# Nanobody design against a Clostridium head-tail connector protein

The target was a head-tail connector protein from Clostridium, possibly a single domain of it.

Target sequence: MELKDIKEYLRLDPEDIDEDIAVSSFLSAAKSYIFTATGINTELYESLNNEAKELYNLAIKLLVSEWYSNRCVNAVHAAKLSFSLDAILTALETEYWRIKNESRNT

The site was mostly helical, spanning target residues Y33 to G39, a patch around W67, the A78 to L81 loop, and a helix face from L85 to K100. The binder was a 114-residue nanobody (VHH).

Starting design: QVQLVESGGGLVQAEGSLRLSCLVSGDISGLIAAGWYRQAPGKQREFVARIFKSGNTEYADSVRGRFTISKDNSKKTLYLQMGSLQPEDTAVYYCRLLLLLDYWGQGTQVTVSS

Modelled complex:
Amino acid sequence: MELKDIKEYLRLDPEDIDEDIAVSSFLSAAKSYIFTATGINTELYESLNNEAKELYNLAIKLLVSEWYSNRCVNAVHAAKLSFSLDAILTALETEYWRIKNESRNT
Amino acid sequence: QVQLVESGGGLVQAEGSLRLSCLVSGDISGLIAAGWYRQAPGKQREFVARIFKSGNTEYADSVRGRFTISKDNSKKTLYLQMGSLQPEDTAVYYCRLLLLLDYWGQGTQVTVSS
């Protein structure tokens, strides 16, 4: 997941580099969040299958979009986004434990 | 808003035990993960233990077998049971909750004397 991909998802001007520091900070925070929630860090990401990589990338997009667009989200909006994010993070954690158990057995 | 208050820190002799508590105020429906971190003077904050949404737990190698993380949803409290404490465990301990936002407590000091 590259900075340009996040900027495209947020519909940001690719030539406006003033946003790059803020978006890069949110991208780093999203990676840390996903690692805490699922066990998947940047290193383990490279060993994910394509479907799991797409779920990881979608979780990044959802987190960055939420933090970038809204400093405070009302309860209804936050509950909806939290549900979708919840399902994605659950699937990613399941994949983490599958990989970890394979490592123990090899 | 969600607020975290750690307690249970203090001074303890080596091989002693402590139980840290993290009381959560606010709505924790939608909790994704919870954990404990620590920071010794002059060092970076490091991972200690976490509970995943599944209920599975994970520990840093340095504390595995000595520390136990747990939570009580009805009391809105996260716990860290610390046993066989060593001077190297001396640090400020922080609880962390992941909901939609990432929440940290203010920290509680644990000091282990030799």
């Amino acid at each position: 997941m590259e900075l340009k991909d996040i900027k495209e998802y947020l519909r940001l001007d690719p030539e406006d580099i003033d946003e790059d520091i803020a978006v890069s900070s949110f991208l780093s925070a999203a990676k840390s969040y996903i690692f805490t929630a699922t066990g998947i860090n940047t290193e383990l990401y490279e060993s994910l299958n394509n479907e799991a990589k797409e779920l990881y990338n979608l979780a990044i997009k959802l987190l960055v979009s939420e933090w970038y667009s809204n400093r405070c989200v009302n309860a209804v909006h936050a509950a909806k986004l939290s549900f979708s994010l919840d399902a994605i993070l659950t699937a990613l954690e399941t994949e983490y434990w599958r990989i970890k158990n394979e490592s123990r057995n090899t | 808003q969600v607020q975290l208050v750690e307690s249970g820190g203090g001074l303890v002799q080596a091989e002693g035990s402590l139980r840290l508590s993290c009381l959560v105020s606010g709505d924790i429906s939608g909790l994704i993960a919870a954990g404990w971190y620590r920071q010794a003077p002059g060092k970076q904050r490091e991972f200690v233990a976490r509970i995943f949404k599944s209920g599975n737990t994970e520990y840093a190698d340095s504390v595995r077998g000595r520390f136990t993380i747990s939570k009580d949803n009805s009391k809105k409290t996260l716990y860290l049971q610390m046993g066989s404490l060593q001077p190297e465990d001396t640090a400020v301990y922080y609880c962390r909750l992941l909901l939609l936002l990432d929440y940290w407590g203010q920290g509680t000091q644990v000091t282990v004397s030799s």

Numbering is sequential along each chain and follows no antibody scheme. Every structure and effect on binding described here was computed, not measured. Each round changed the working design, meaning the best binder so far, and was compared with it.

## Round 1: R50Q, S54H, R96N

R50Q, S54H and R96N together were predicted to weaken binding greatly and were dropped. All three original residues had made hydrogen bonds: R50 to the backbone of target F35, S54 to target E93, and R96 to target T36. The variant could not be placed reliably, so loss of these bonds was only a possible cause.

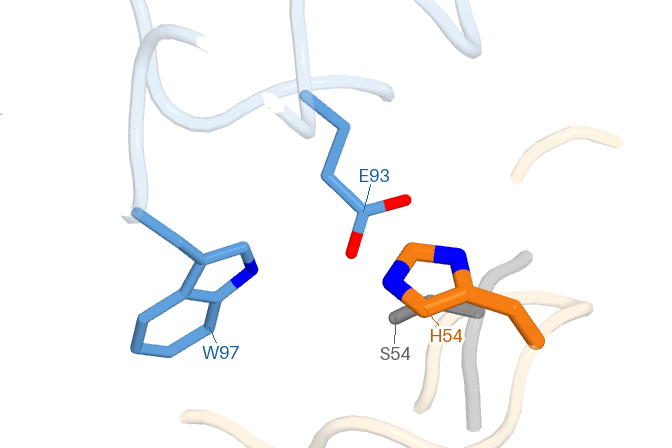
S54H near target E93 and W97, laid onto the earlier pose, with the old side chain gray, the new one orange and target residues blue. Here and below, any dashes link polar atoms that lie close in one sampled model; some don't hold up in repeat predictions, and the text doesn't count them.

## Round 2: L100M

L100M, in CDR3, was predicted to strengthen binding and entered the working design. Leucine had rested against target E66, A78 and L81. Methionine kept those contacts and reached target L63, W67 and A79, probably because its longer, flexible chain fitted better between helix and loop. Binder D27 also gained a salt bridge to target K80.

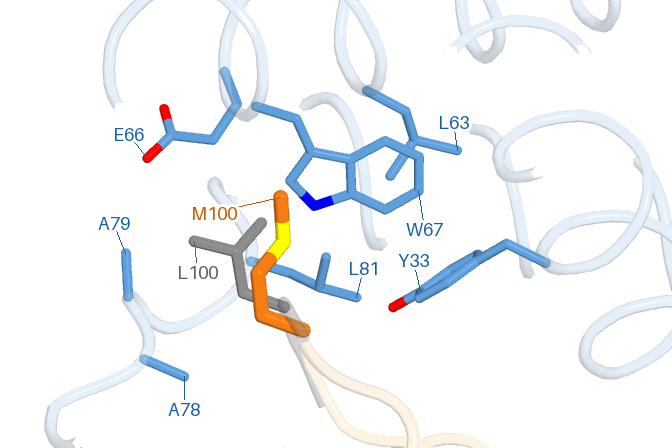
L100M among target L63, E66, W67, A78, A79 and L81.

## Round 3: F52Y, L101Y

The pair F52Y and L101Y was predicted to be beneficial, and both were kept. In CDR2, Y52 covered target A37, T38, G39, E93 and W97, just as phenylalanine had. In CDR3, L101 had only grazed the target, whereas Y101 lay against target W67 and H77 and hydrogen-bonded to H77. The binder's D27 salt bridge was lost. The new contacts pointed toward Y101, but neither change was tested alone.

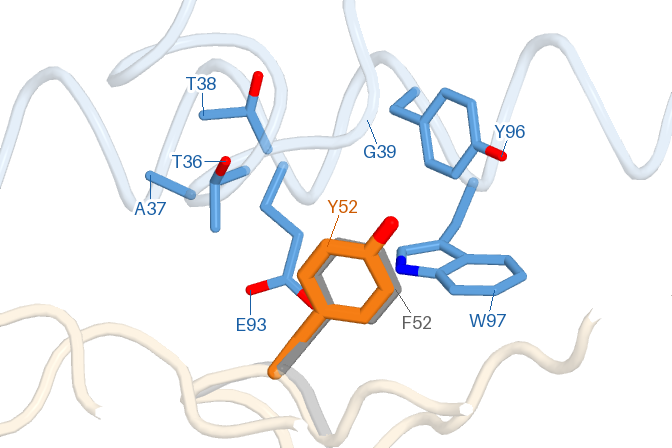
F52Y beside target A37, T38, G39, E93 and W97.

## Round 4: Y52F, E58Y

Combining Y52F with E58Y was predicted to be strongly deleterious, so neither was adopted. E58, in CDR2, had formed a salt bridge with target K100, hydrogen-bonded to target Y96 and touched both Y96 and W97. Y58 merely leaned on K100, while F52 lost target G39. Removing the charge opposite a lysine plausibly contributed.

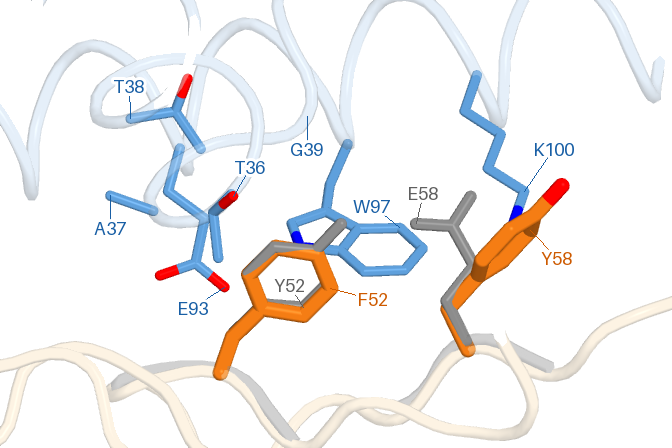
Y52F and E58Y with target A37, G39, E93, W97 and K100.

## Round 5: S29A, K53R, Y103W

S29A, K53R and Y103W were predicted to weaken binding and were set aside. Arginine preserved the salt bridge from position 53 to target D86. Faint contacts from S29 to target K80 and from Y103 to target A79 disappeared, as did a backbone hydrogen bond between binder M100 and target A79. No single change could be blamed.

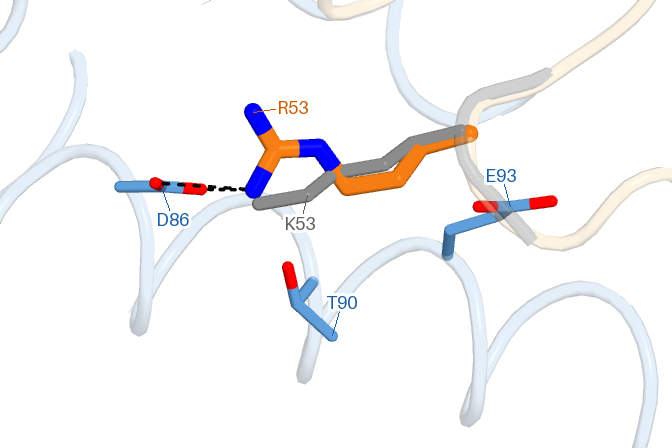
K53R near target D86, T90 and E93.

## Round 6: S29L, A33P

The CDR1 changes S29L and A33P were predicted to weaken binding sharply and were discarded. S29 had only brushed target K80, and A33 target T36 and A37, so the old contacts explained little. No dependable complex emerged. Proline may have distorted the binder's backbone.

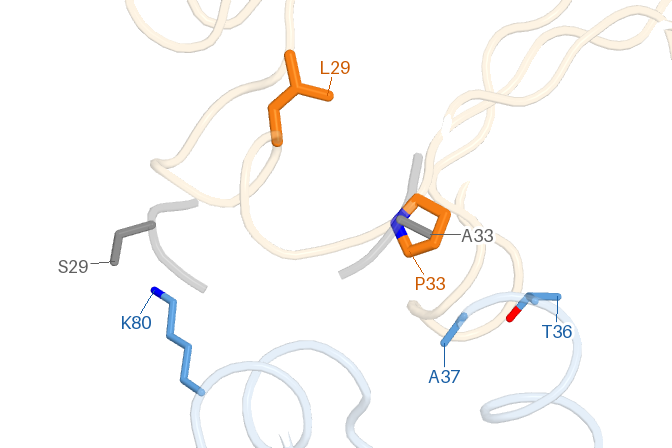
A33P and S29L with target T36, A37 and K80.

## Round 7: A33Y

On its own, A33Y was predicted to be highly deleterious, and alanine stayed. The variant had no convincing binding mode. Since binder A33 sat close to target T36 and A37, there was probably too little room for an aromatic ring.

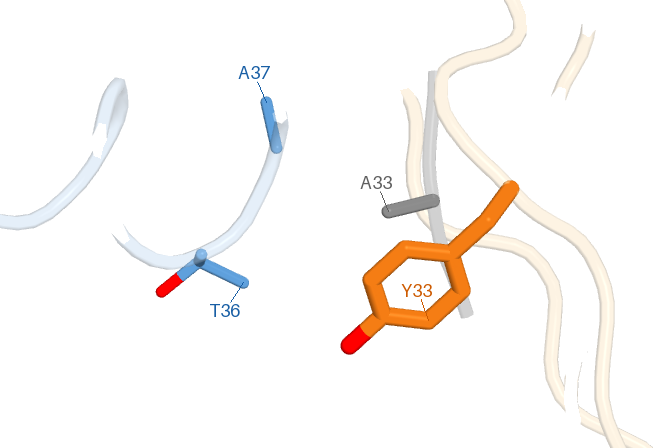
The binder's A33Y next to target T36 and A37.

## Round 8: L98V, M100L

L98V with M100L was predicted to weaken binding substantially, leaving the working design unchanged. The shorter V98 held target Y33 and T36 but lost A37. L100 gave up target L63 and L85, both within methionine's reach, and traded the backbone hydrogen bond with target A79 for one with W67. Both CDR3 changes seemed to leave nonpolar surface less well filled.

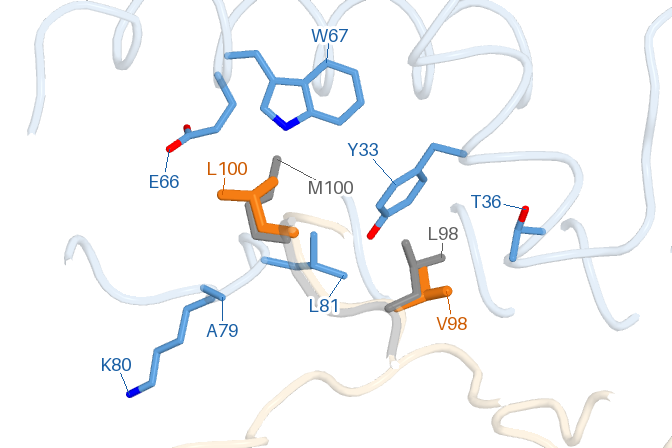
M100L and L98V with target Y33, T36, E66, W67, A79 and L81.

## Round 9: G30S, I32R, R96F

Together, G30S, I32R and R96F were predicted to strengthen binding, and all were carried forward. G30 had scarcely met target L81, but S30 contacted target K80 and L81 and hydrogen-bonded to the L81 backbone.

I32 had offered only nonpolar contact with target A37 and L81. R32 lay along target L81 and L89, formed a salt bridge with D86, and hydrogen-bonded to T90 and the backbones of D86 and L89. Arginine's long stem and charged tip appeared to suit this mix of leucines and polar groups.

F96 still touched target T36, without the former hydrogen bond, and binder D27 regained its salt bridge to target K80. The share owed to each change was unresolved.

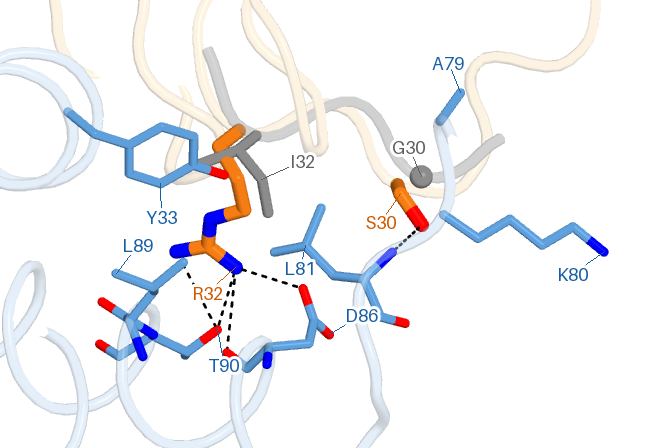
I32R and G30S with target K80, L81, D86, L89 and T90.

## Round 10: R32G, L98M

R32G plus L98M was predicted to be severely deleterious and was rejected. Glycine retained none of the arginine's network, and nearby S30 lost its hold on target K80 and L81. M98, like valine earlier, missed target A37. Contacts gained elsewhere evidently did not compensate.

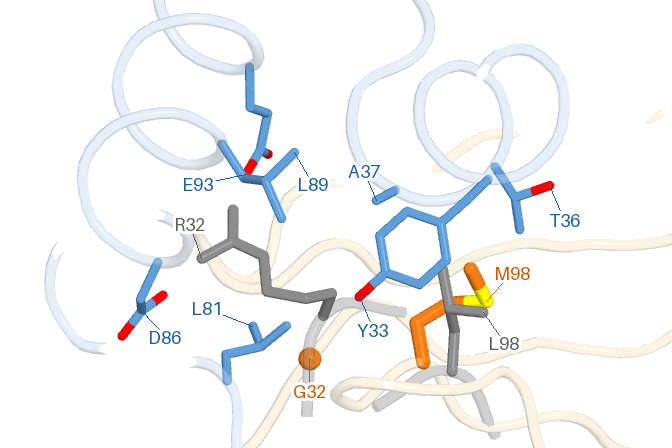
R32G and L98M with target Y33, T36, A37, L81, D86 and L89.

## Round 11: A33Y

Applied to the updated working design, A33Y was again predicted to weaken binding greatly and was not kept. Binder A33 now sat directly against target T36, and the tyrosine variant could not be positioned with confidence. Crowding remained the likeliest reason.

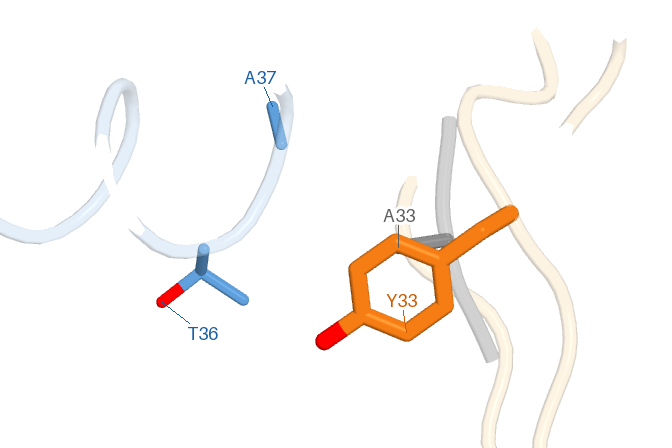
The binder's A33Y facing target T36 and A37.

## Round 12: N56Y, L98Y, L99E

N56Y, L98Y and L99E were predicted to be strongly deleterious and went no further. N56 had touched target W97, and L98 target Y33, T36 and A37. L99 had contacted target A79, with its backbone hydrogen-bonded to target Y33. Added bulk and charge may have disrupted this packing, though no trustworthy pose was available to show it.

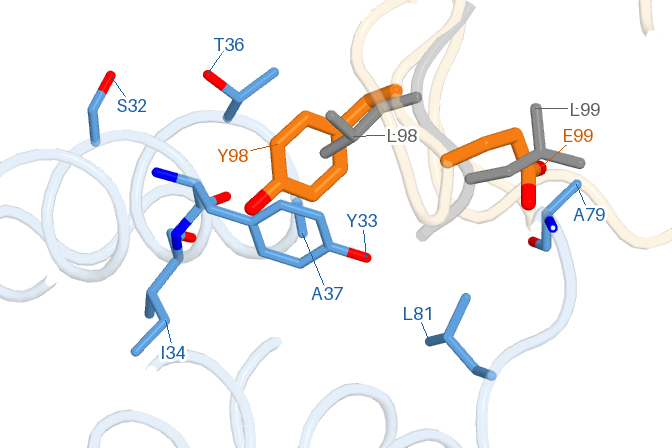
L98Y and L99E laid onto the earlier pose, near target Y33, T36, A37 and A79.

## Round 13: Y52I

The single change Y52I was predicted to weaken binding markedly, so tyrosine remained. Isoleucine kept target A37, T38 and E93 but lost G39 and W97, and binder D27, R32 and E58 also shed contacts. An aromatic ring seemed necessary to span this part of the site.

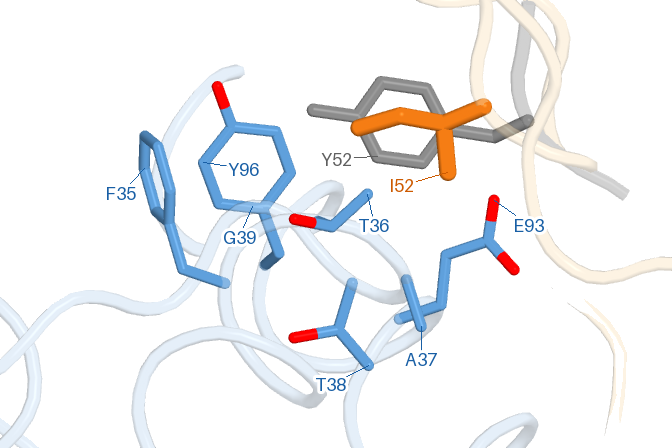
Y52I with target A37, T38, G39, E93 and Y96.

## Round 14: R50P, Y52F, L99S

A variant carrying R50P, Y52F and L99S was predicted to weaken binding drastically and was dropped. Its placement on the target was uncertain. R50 had rested on target T36, and L99 on target A79. Proline may have disturbed the strand leading into CDR2, and serine offered less nonpolar surface. Y52F was a weaker suspect, since earlier designs had accommodated phenylalanine.

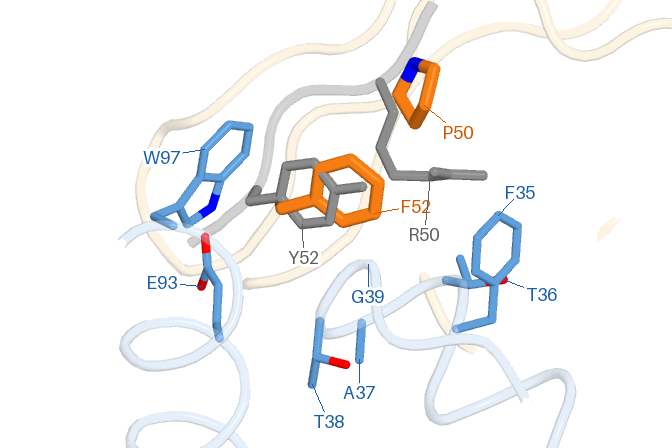
Y52F and R50P laid onto the earlier pose, near target F35, T36, A37, E93 and W97.

## Round 15: R32Y, L99Y, M100S

R32Y, L99Y and M100S were predicted to be highly deleterious, and none was retained. No reliable complex was obtained. Tyrosine could not have reproduced R32's salt bridge to target D86, and serine was probably too small for M100's place among target L63, W67 and L81. The role of L99Y was unclear.

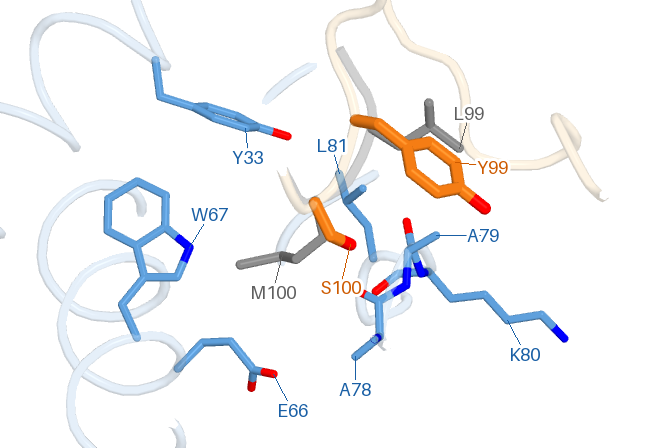
M100S and L99Y laid onto the earlier pose, near target Y33, E66, W67, A79 and L81.

## Round 16: K53M, L98F

Pairing K53M with L98F was predicted to weaken binding greatly, and the working design stood. Methionine removed the charge that had paired with target D86, while phenylalanine may have crowded target Y33, T36 and A37. Without a credible pose, both explanations were tentative.

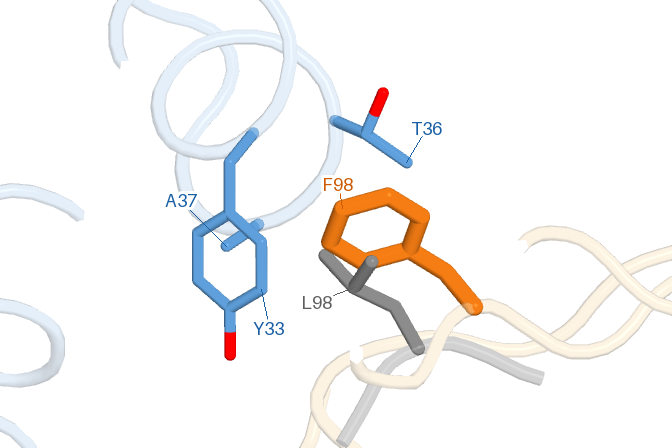
L98F beside target Y33, T36 and A37.

## Round 17: R32T, Y52F, M100L

R32T, Y52F and M100L were predicted to be deleterious and were not adopted. T32 touched target L81 and hydrogen-bonded to target Y33 but no longer reached D86, L89 or T90. F52 matched tyrosine's contacts, while L100 again lost target L63 and L85. New hydrogen bonds, from binder R50 to the target F35 backbone and from binder Y101 to target N70, may have softened the loss.

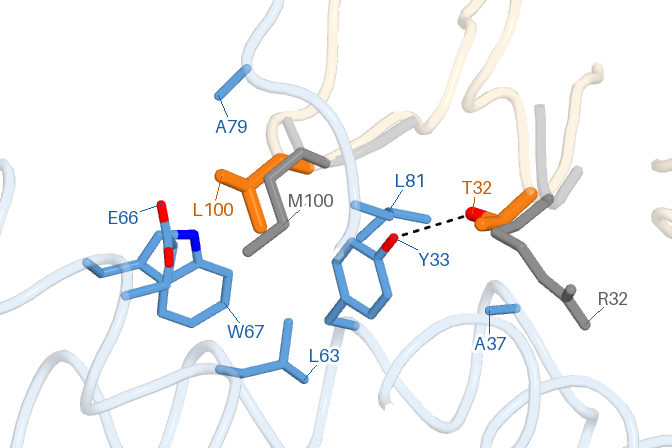
M100L and R32T with target Y33, L63, E66, W67, A79 and L81.

## The final design

The best design came from round 9 and carried G30S, I32R, F52Y, R96F, L100M and L101Y. Together these were predicted to strengthen binding greatly over the start, and the interface was modelled with confidence.

Final sequence: QVQLVESGGGLVQAEGSLRLSCLVSGDISSLRAAGWYRQAPGKQREFVARIYKSGNTEYADSVRGRFTISKDNSKKTLYLQMGSLQPEDTAVYYCFLLLMYDYWGQGTQVTVSS

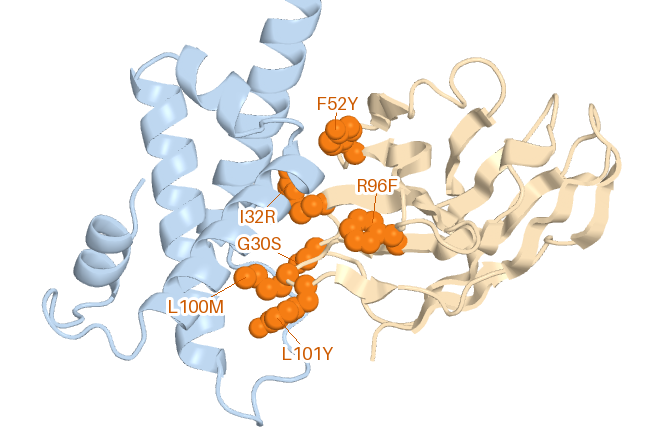
The whole final complex, with the target pale blue, the binder pale orange and side chains that differ from the start as orange spheres.

## What this target wants from a binder

The predictions favored contacts from all three CDRs. In CDR1, they preferred arginine at 32, reaching target D86, L89 and T90, alongside serine at 30 by the target loop. In CDR2, they favored an aromatic ring at 52 spanning target A37 to W97, with K53 and E58 supplying charges opposite target D86 and K100. In CDR3, they preferred leucine at 98 against target Y33, T36 and A37, and flexible methionine at 100 extending toward target L63 and L85. Tyrosine at 101, beside target W67, was supported only in combination.

The clearest things to avoid were a bulky residue at binder position 33 and loss of the ring at 52. The predictions also disfavored combinations that introduced proline at 33 or 50, removed the charge at 32, 53 or 58, replaced leucine at 98 or 99, or shortened the side chain at 100.